# Reading the helical face of MobC

The surface covered by the binder was a long, largely helical face of MobC, a plasmid mobilization relaxosome protein from Coriobacteriales. Leucines, isoleucines and valines ran along it, bordered by polar and charged side chains.

The target sequence: MRGKAKTAHINVRMTEEERAAIMARSSSFGMAPSTFMREAALSIGEKPVRIADETTLRQILHQMKKQGGNLNQAIRAANAYGVDTQTAQQLAETVRLVSSTASQLSNLISKNRE

The starting design, a 66-residue minibinder: MRRPPSDDDDLDDLDDEEIIAEIIDMFEKPLRKLKSFPGMDDDLKRQVARFEAKIEELKRRFRRRR

Predicted complex (target, then binder):
């Protein structure tokens, strides 16, 4: 089985200001600085296709993952204790939140032509 | 076969269709369970029905080409 581990290095000297800027930019993309620099360098000369609206969809996905976990907790409570007042309130709140986020997603899909 | 463990890095590569499909998939089982609970009052049933309708709308828009 062949390995595809990263075994090569390139050393890059830079000013403190450049280092800070790269650290800040990689952090805003949720990437390690080395990964950010490698991908940015490999993308030079390609179309800049992967920037804008993907962030909004990823934010919605993140929200729905959190809300899905909260909904699963409410479902587990209702399984264990039945749908009493407290579990009904928990179910209603989590369903309301996830429905709101799903509406945001539906609105984005309607505008995907633009 | 070997598998590079880079799921977190691959989230940046998901396109719109993959994101929408993941959202739809994560709520199929919860919706089935929600609909099966005895003892829900009518207001909660209506909220669950509204959420299900939204998911079905997403499925329809995403899966239909015409």

All structures and outcomes here came from computation, not experiment. Each trial altered the best design so far, called the parent.

## The first helix and the two long helices

Trial 1 changed the binder's leucine 11 to threonine and glutamate 22 to tyrosine. Leu11 had only grazed the target's Arg58 and Lys65, while Glu22 lay against Leu61 and formed a salt bridge with Lys65. Predicted binding strength was higher than for the parent, and both substitutions were carried forward. Thr11 made a backbone hydrogen bond to Arg58, hydrogen-bonded to Lys65 and touched Leu61, while Tyr22 rested on Leu61 and Lys65. Together, these contacts probably outweighed the lost salt bridge.

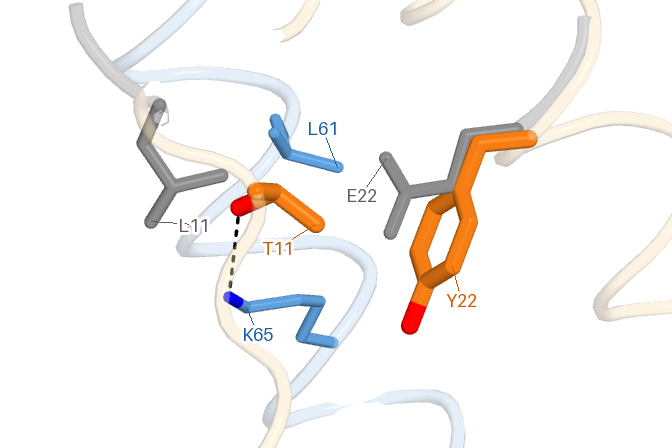
Leucine 11 to threonine and glutamate 22 to tyrosine, with old side chains in gray, new ones in orange, and the target's Leu61 and Lys65 in blue. Throughout, dashed lines are the polar contacts of just the one model drawn; the text follows the consensus of the predictions, so the two can differ.

Trial 2 changed phenylalanine 27 to lysine and glutamine 47 to arginine. Phe27 had nestled among the target's Met64, Gly68, Leu71 and Val98, and Gln47 had touched Ala92. Predicted affinity was greatly reduced. The variant could not be placed reliably, but burying a charge in that nonpolar site was a plausible cause.

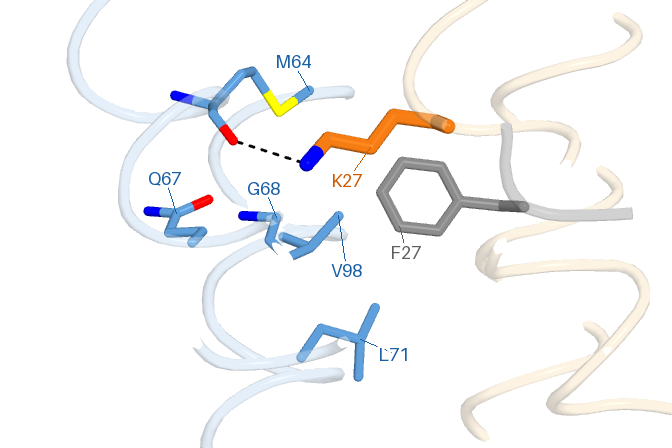
Phenylalanine 27 to lysine, with the target's Met64, Gln67, Gly68, Leu71 and Val98.

Trial 3 changed tyrosine 22 to asparagine and leucine 44 to glutamate. The tyrosine had covered the target's Leu61 and Lys65, and the leucine Ala88, Leu91 and Ala92. With these substitutions, binding was expected to be far poorer. No dependable arrangement emerged, perhaps because both put polar groups against greasy surface.

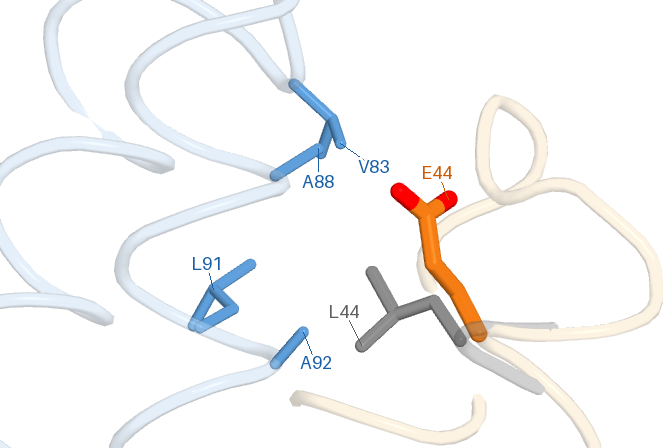
Leucine 44 to glutamate, overlaid on the parent's pose, with the target's Val83, Ala88, Leu91 and Ala92.

Trial 4 changed isoleucine 20, which touched the target's Ile109, to tryptophan, and leucine 34, which touched Leu71, Ile75 and Val95, to valine. The prediction called binding much weakened. The position of the binder was again uncertain; tryptophan may have been too bulky, or valine too short.

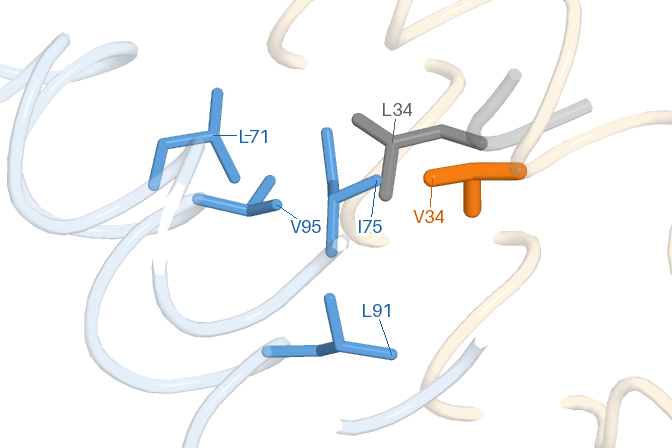
Leucine 34 to valine, overlaid on the parent's pose, with the target's Leu71, Ile75, Leu91 and Val95.

Trial 5 changed isoleucine 19 to tyrosine and the binder's arginine 65 to lysine. Ile19 had met the target's Leu57, Arg58 and Leu61, while the arginine skimmed Ile109 and Arg113. The computed change was probably neutral, and the parent stayed. Tyr19 kept Arg58 and Leu61, and the lysine made no lasting contact. The binder's Asp12 lost its hydrogen bond to Arg58 as Asp16 gained a salt bridge there, perhaps an even trade.

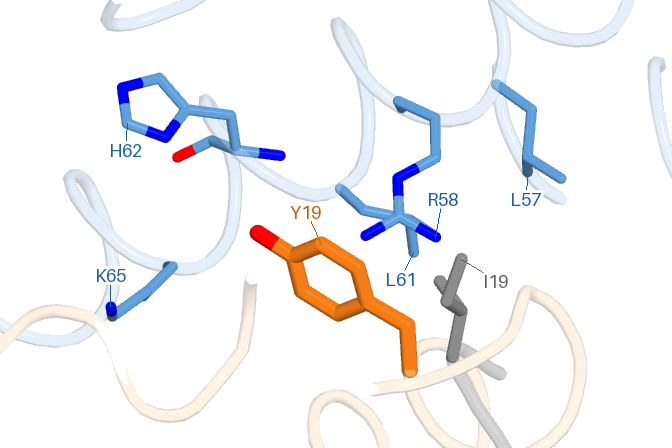
Isoleucine 19 to tyrosine, with the target's Leu57, Arg58, Leu61, His62 and Lys65.

## The middle of the face and its flanks

Trial 6 changed phenylalanine 27, in its site between the target's Met64, Gly68, Leu71 and Val98, to methionine, and leucine 58, against Leu105 and Ser106, to phenylalanine. Modelled binding strength was far lower than the parent's. Phe58 added a contact with Ile109, but Met27 reached only Met64 and Val98. A flexible chain may have filled the site less well than a ring, although Phe58 could also have been responsible.

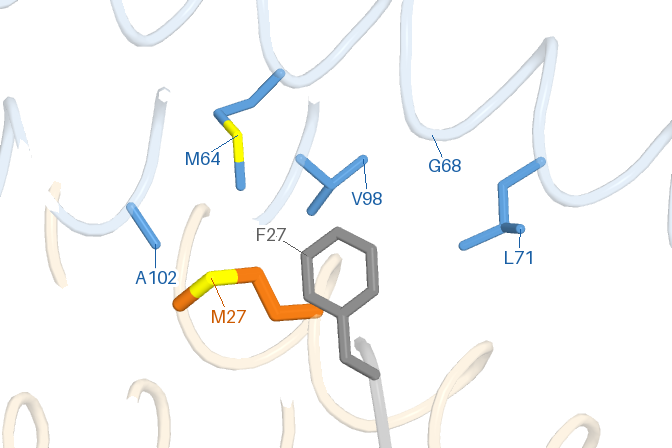
Phenylalanine 27 to methionine, with the target's Met64, Gly68, Leu71, Val98 and Ala102.

Trial 7 changed leucine 14 to proline and isoleucine 23 to valine. Leu14 had made a backbone hydrogen bond to the target's Arg58, and Ile23 had sat against Leu61, Met64 and Leu105. Predicted affinity was reduced. The binder moved, Val23 lost Leu61, and positions 11, 12 and 14 all lost their bonds to Arg58. Either an altered loop or a smaller core residue could have caused the slip.

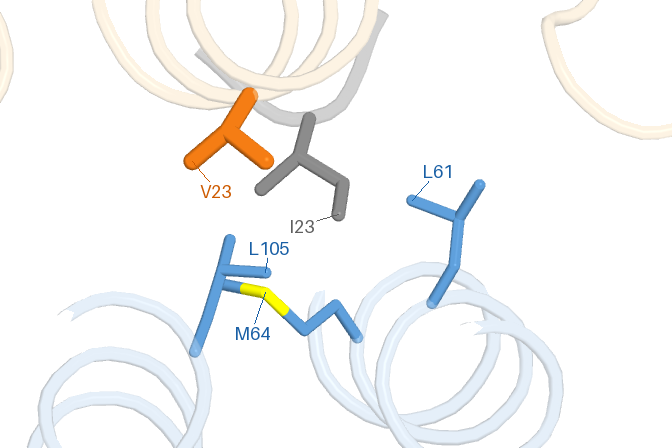
Isoleucine 23 to valine, with the target's Leu61, Met64 and Leu105.

Trial 8 changed lysine 54 to threonine and glutamate 57 to serine. The lysine had leaned on the target's Ala102 and Ser103, and the glutamate by now only brushed Ser106. With both made, binding was expected to be comparable, and the parent was kept. Thr54 retained Ala102 and Ser57 had no consistent partner, suggesting that neither long side chain was essential.

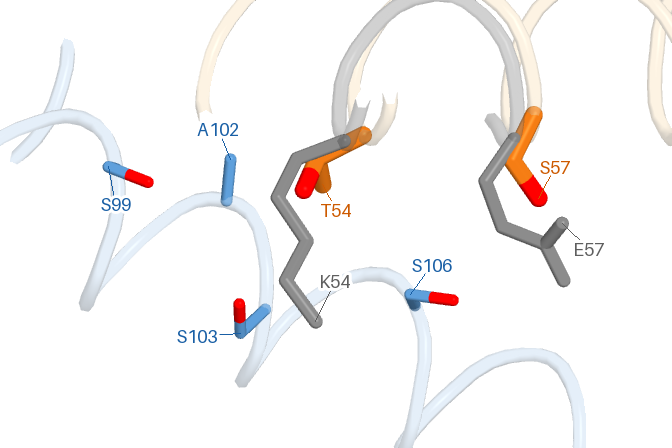
Lysine 54 to threonine and glutamate 57 to serine, with the target's Ser99, Ala102, Ser103 and Ser106.

Trial 9 changed leucine 44, on the target's Ala88, Leu91 and Ala92, to alanine, and lysine 54, on Ala102 and Ser103, to arginine. The computed verdict was weakened binding. Arg54 kept both neighbors, whereas Ala44 held only Ala88, making the lost nonpolar cover the likelier explanation.

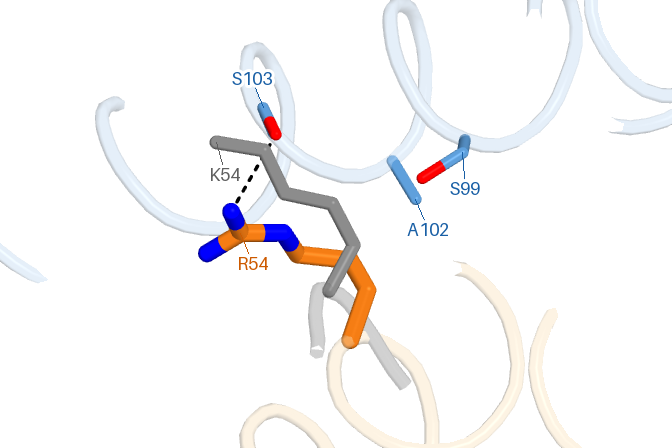
Lysine 54 to arginine, with the target's Ser99, Ala102 and Ser103.

Trial 10 changed leucine 14 to glutamate and isoleucine 23 to methionine, at the backbone link to the target's Arg58 and the contact with Leu61, Met64 and Leu105. The model pointed to a much worse binder. Met23 kept those three partners and added Ile60, but the binder shifted and Glu14 lost touch with the target. As in trial 7, the backbone bonds to Arg58 vanished, which suggested that they helped hold the binder in register.

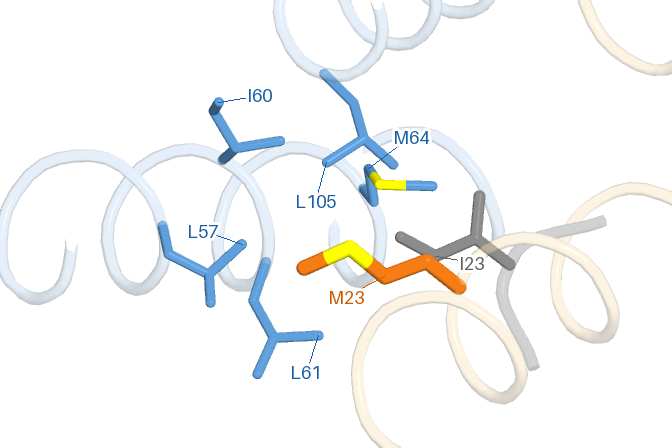
Isoleucine 23 to methionine, with the target's Leu57, Ile60, Leu61, Met64 and Leu105.

Trial 11 changed isoleucine 23, against the target's Leu61, Met64 and Leu105, to alanine, and glutamine 47, against Ala92, to asparagine. Predicted binding strength fell far below the parent's. Ala23 touched only Met64, and Asn47 merely skimmed Ala92, Val95 and Arg96. Shortening both probably left gaps in the interface.

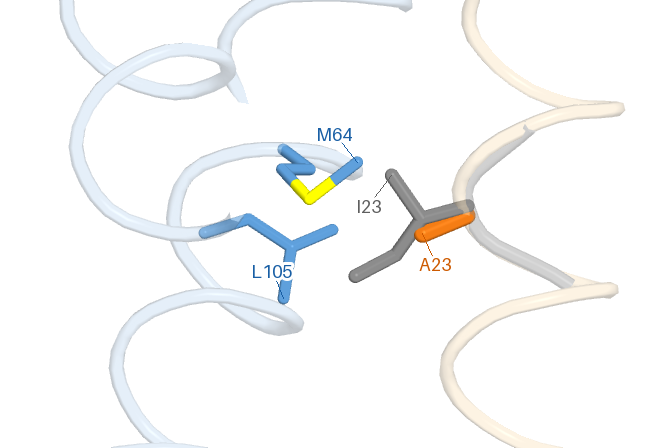
Isoleucine 23 to alanine, with the parent overlaid on the new pose and the target's Met64 and Leu105.

## The third helix, the loops and the core

Trial 12 changed aspartate 43 to arginine and lysine 54 to glutamate. Asp43 had no regular partner, and Lys54 had touched the target's Ala102 and Ser103. Predicted affinity improved, and this variant became the parent. Arg43 likewise stayed clear of the target, and the new glutamate touched only Ser103. Elsewhere, the binder's Gln47 gained a hydrogen bond to the backbone of Ala92, and its Arg61 and Arg65 settled against Ser106 and Ile109. The substituted residues' own contacts did not explain the gain; the charge reversals may have subtly reseated the third helix.

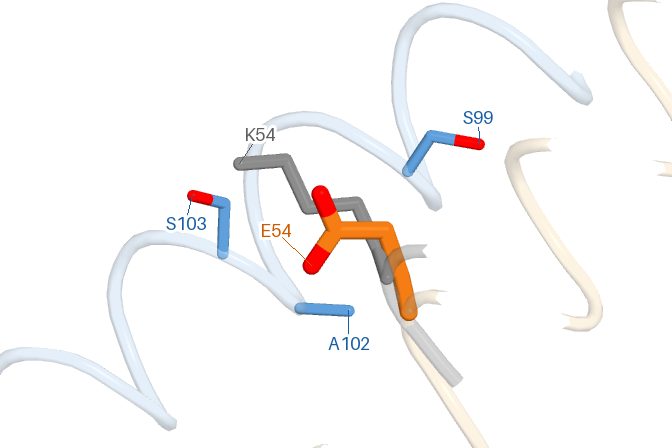
Lysine 54 to glutamate, with the target's Ser99, Ala102 and Ser103.

Trial 13 changed proline 4, which did not engage the target, to phenylalanine, and isoleucine 23, on Leu61, Met64 and Leu105, to methionine. With this pair, binding was expected to be poorer. Phe4 found no partner. Met23 again added Ile60, but the binder's Phe27 lost Gly68 and Leu71 while gaining Ala102, so the longer chain may have nudged the neighboring ring.

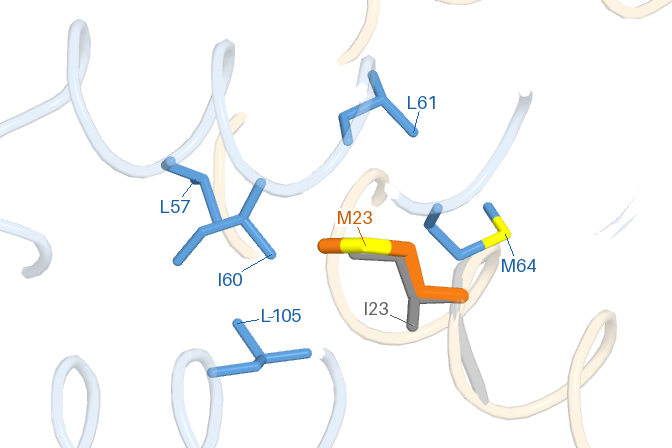
Isoleucine 23 to methionine, with the parent overlaid on the new pose and the target's Leu57, Ile60, Leu61, Met64 and Leu105.

Trial 14 again changed proline 4 to phenylalanine, now with methionine 40 to alanine. The proline lay free of the target, while Met40 had touched Val83. The prediction called binding weakened. Neither new residue made a lasting contact, and the binder's Phe37 and Leu44 lost Ile75 and Ala88, respectively. This end of the interface probably loosened, though a cost from Phe4 could not be excluded.

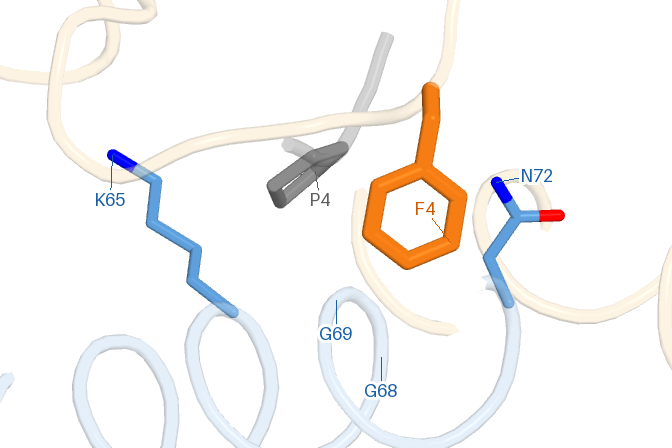
Proline 4 to phenylalanine, with the target's Lys65, Gly68, Gly69 and Asn72.

Trial 15 changed arginine 43, which had no stable contact, to histidine, and leucine 44, on the target's Ala88, Leu91 and Ala92, to lysine. The computation indicated a much worse binder. His43 remained unengaged, Lys44 missed Leu91, and the binder's Met40 let go of Val83. Together with the glutamate and alanine variants, this suggested that position 44 needed a sizable, uncharged side chain.

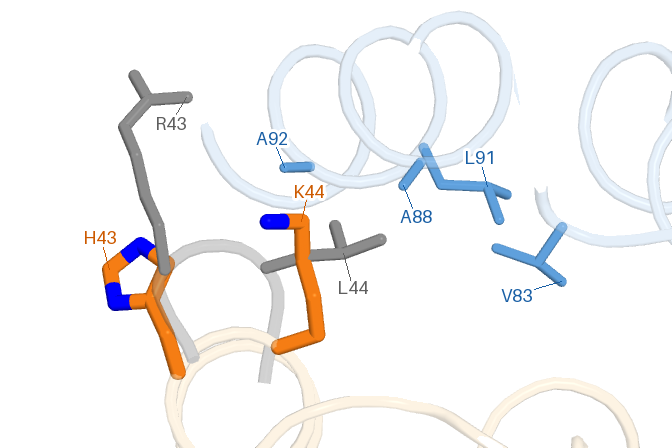
Leucine 44 to lysine and arginine 43 to histidine, with the target's Val83, Ala88, Leu91 and Ala92.

Trial 16 changed aspartate 7, which glanced off the target's Lys65, to glutamate, and phenylalanine 62, which sat off the interface, to tryptophan. Modelled binding strength was about level with the parent's, so neither was kept. Glu7 was just as marginal and Trp62 just as detached, which probably explained the indifference, despite new contacts elsewhere with the target's Arg50 and Ile51.

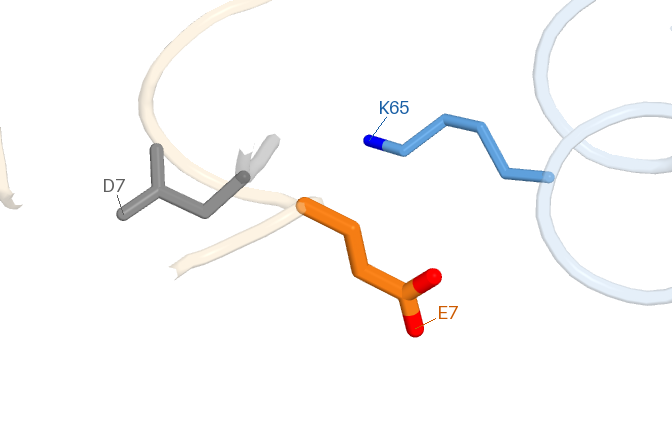
Aspartate 7 to glutamate, with the target's Lys65.

Trial 17 changed phenylalanine 27, among the target's Met64, Gly68, Leu71 and Val98, to arginine, and proline 38, at the fringe of Val83, to phenylalanine. Predicted affinity was sharply reduced. Phe38 stayed at the fringe. Arg27 hydrogen-bonded to the backbone of Met64 and kept Val98, but lost Gly68 and Leu71. Like lysine and methionine, it was apparently a poor replacement for the ring.

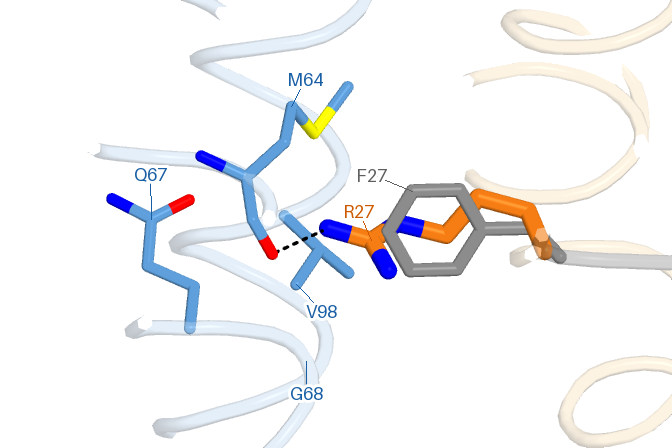
Phenylalanine 27 to arginine, with the parent overlaid on the new pose and the target's Met64, Gln67, Gly68 and Val98.

## The whole interface

The best design came from trial 12. It carried leucine 11 to threonine, glutamate 22 to tyrosine, aspartate 43 to arginine and lysine 54 to glutamate. It was predicted to bind far better than the start, with a confidently modelled interface.

Its sequence: MRRPPSDDDDTDDLDDEEIIAYIIDMFEKPLRKLKSFPGMDDRLKRQVARFEAEIEELKRRFRRRR

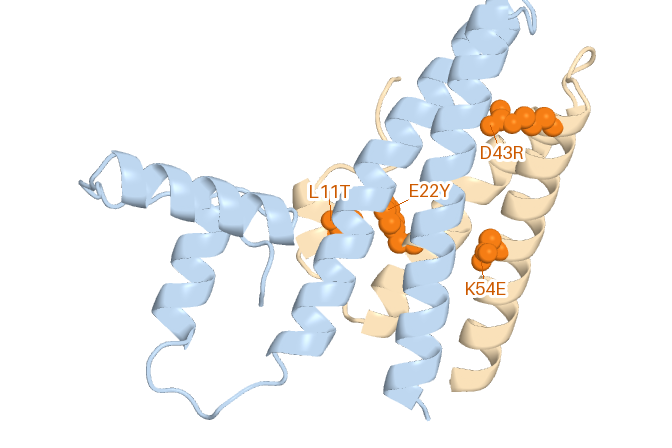
The final complex, with the target in pale blue, the binder in pale orange, and side chains that differ from the start as orange spheres.

Since substitutions came in pairs, the lessons for single positions remained inferences. The predictions favored a well-fitted nonpolar core: isoleucine at binder position 23 against the target's Leu61, Met64 and Leu105, an aromatic ring at 27 between Met64, Leu71 and Val98, and leucine at 44 over Ala88, Leu91 and Ala92. The binder's Leu34 and Met40 extended that cover over Ile75 and Val83.

At the edges, they favored backbone hydrogen bonds from binder positions 11, 12 and 14 to the target's Arg58, a small hydrogen-bonding side chain at 11 alongside tyrosine at 22, and arginine at 43 together with glutamate at 54. They disfavored charges at 27 or 44, shrinking or lengthening Ile23, trimming Leu44, and changes that pulled the binder away from the target's Arg58.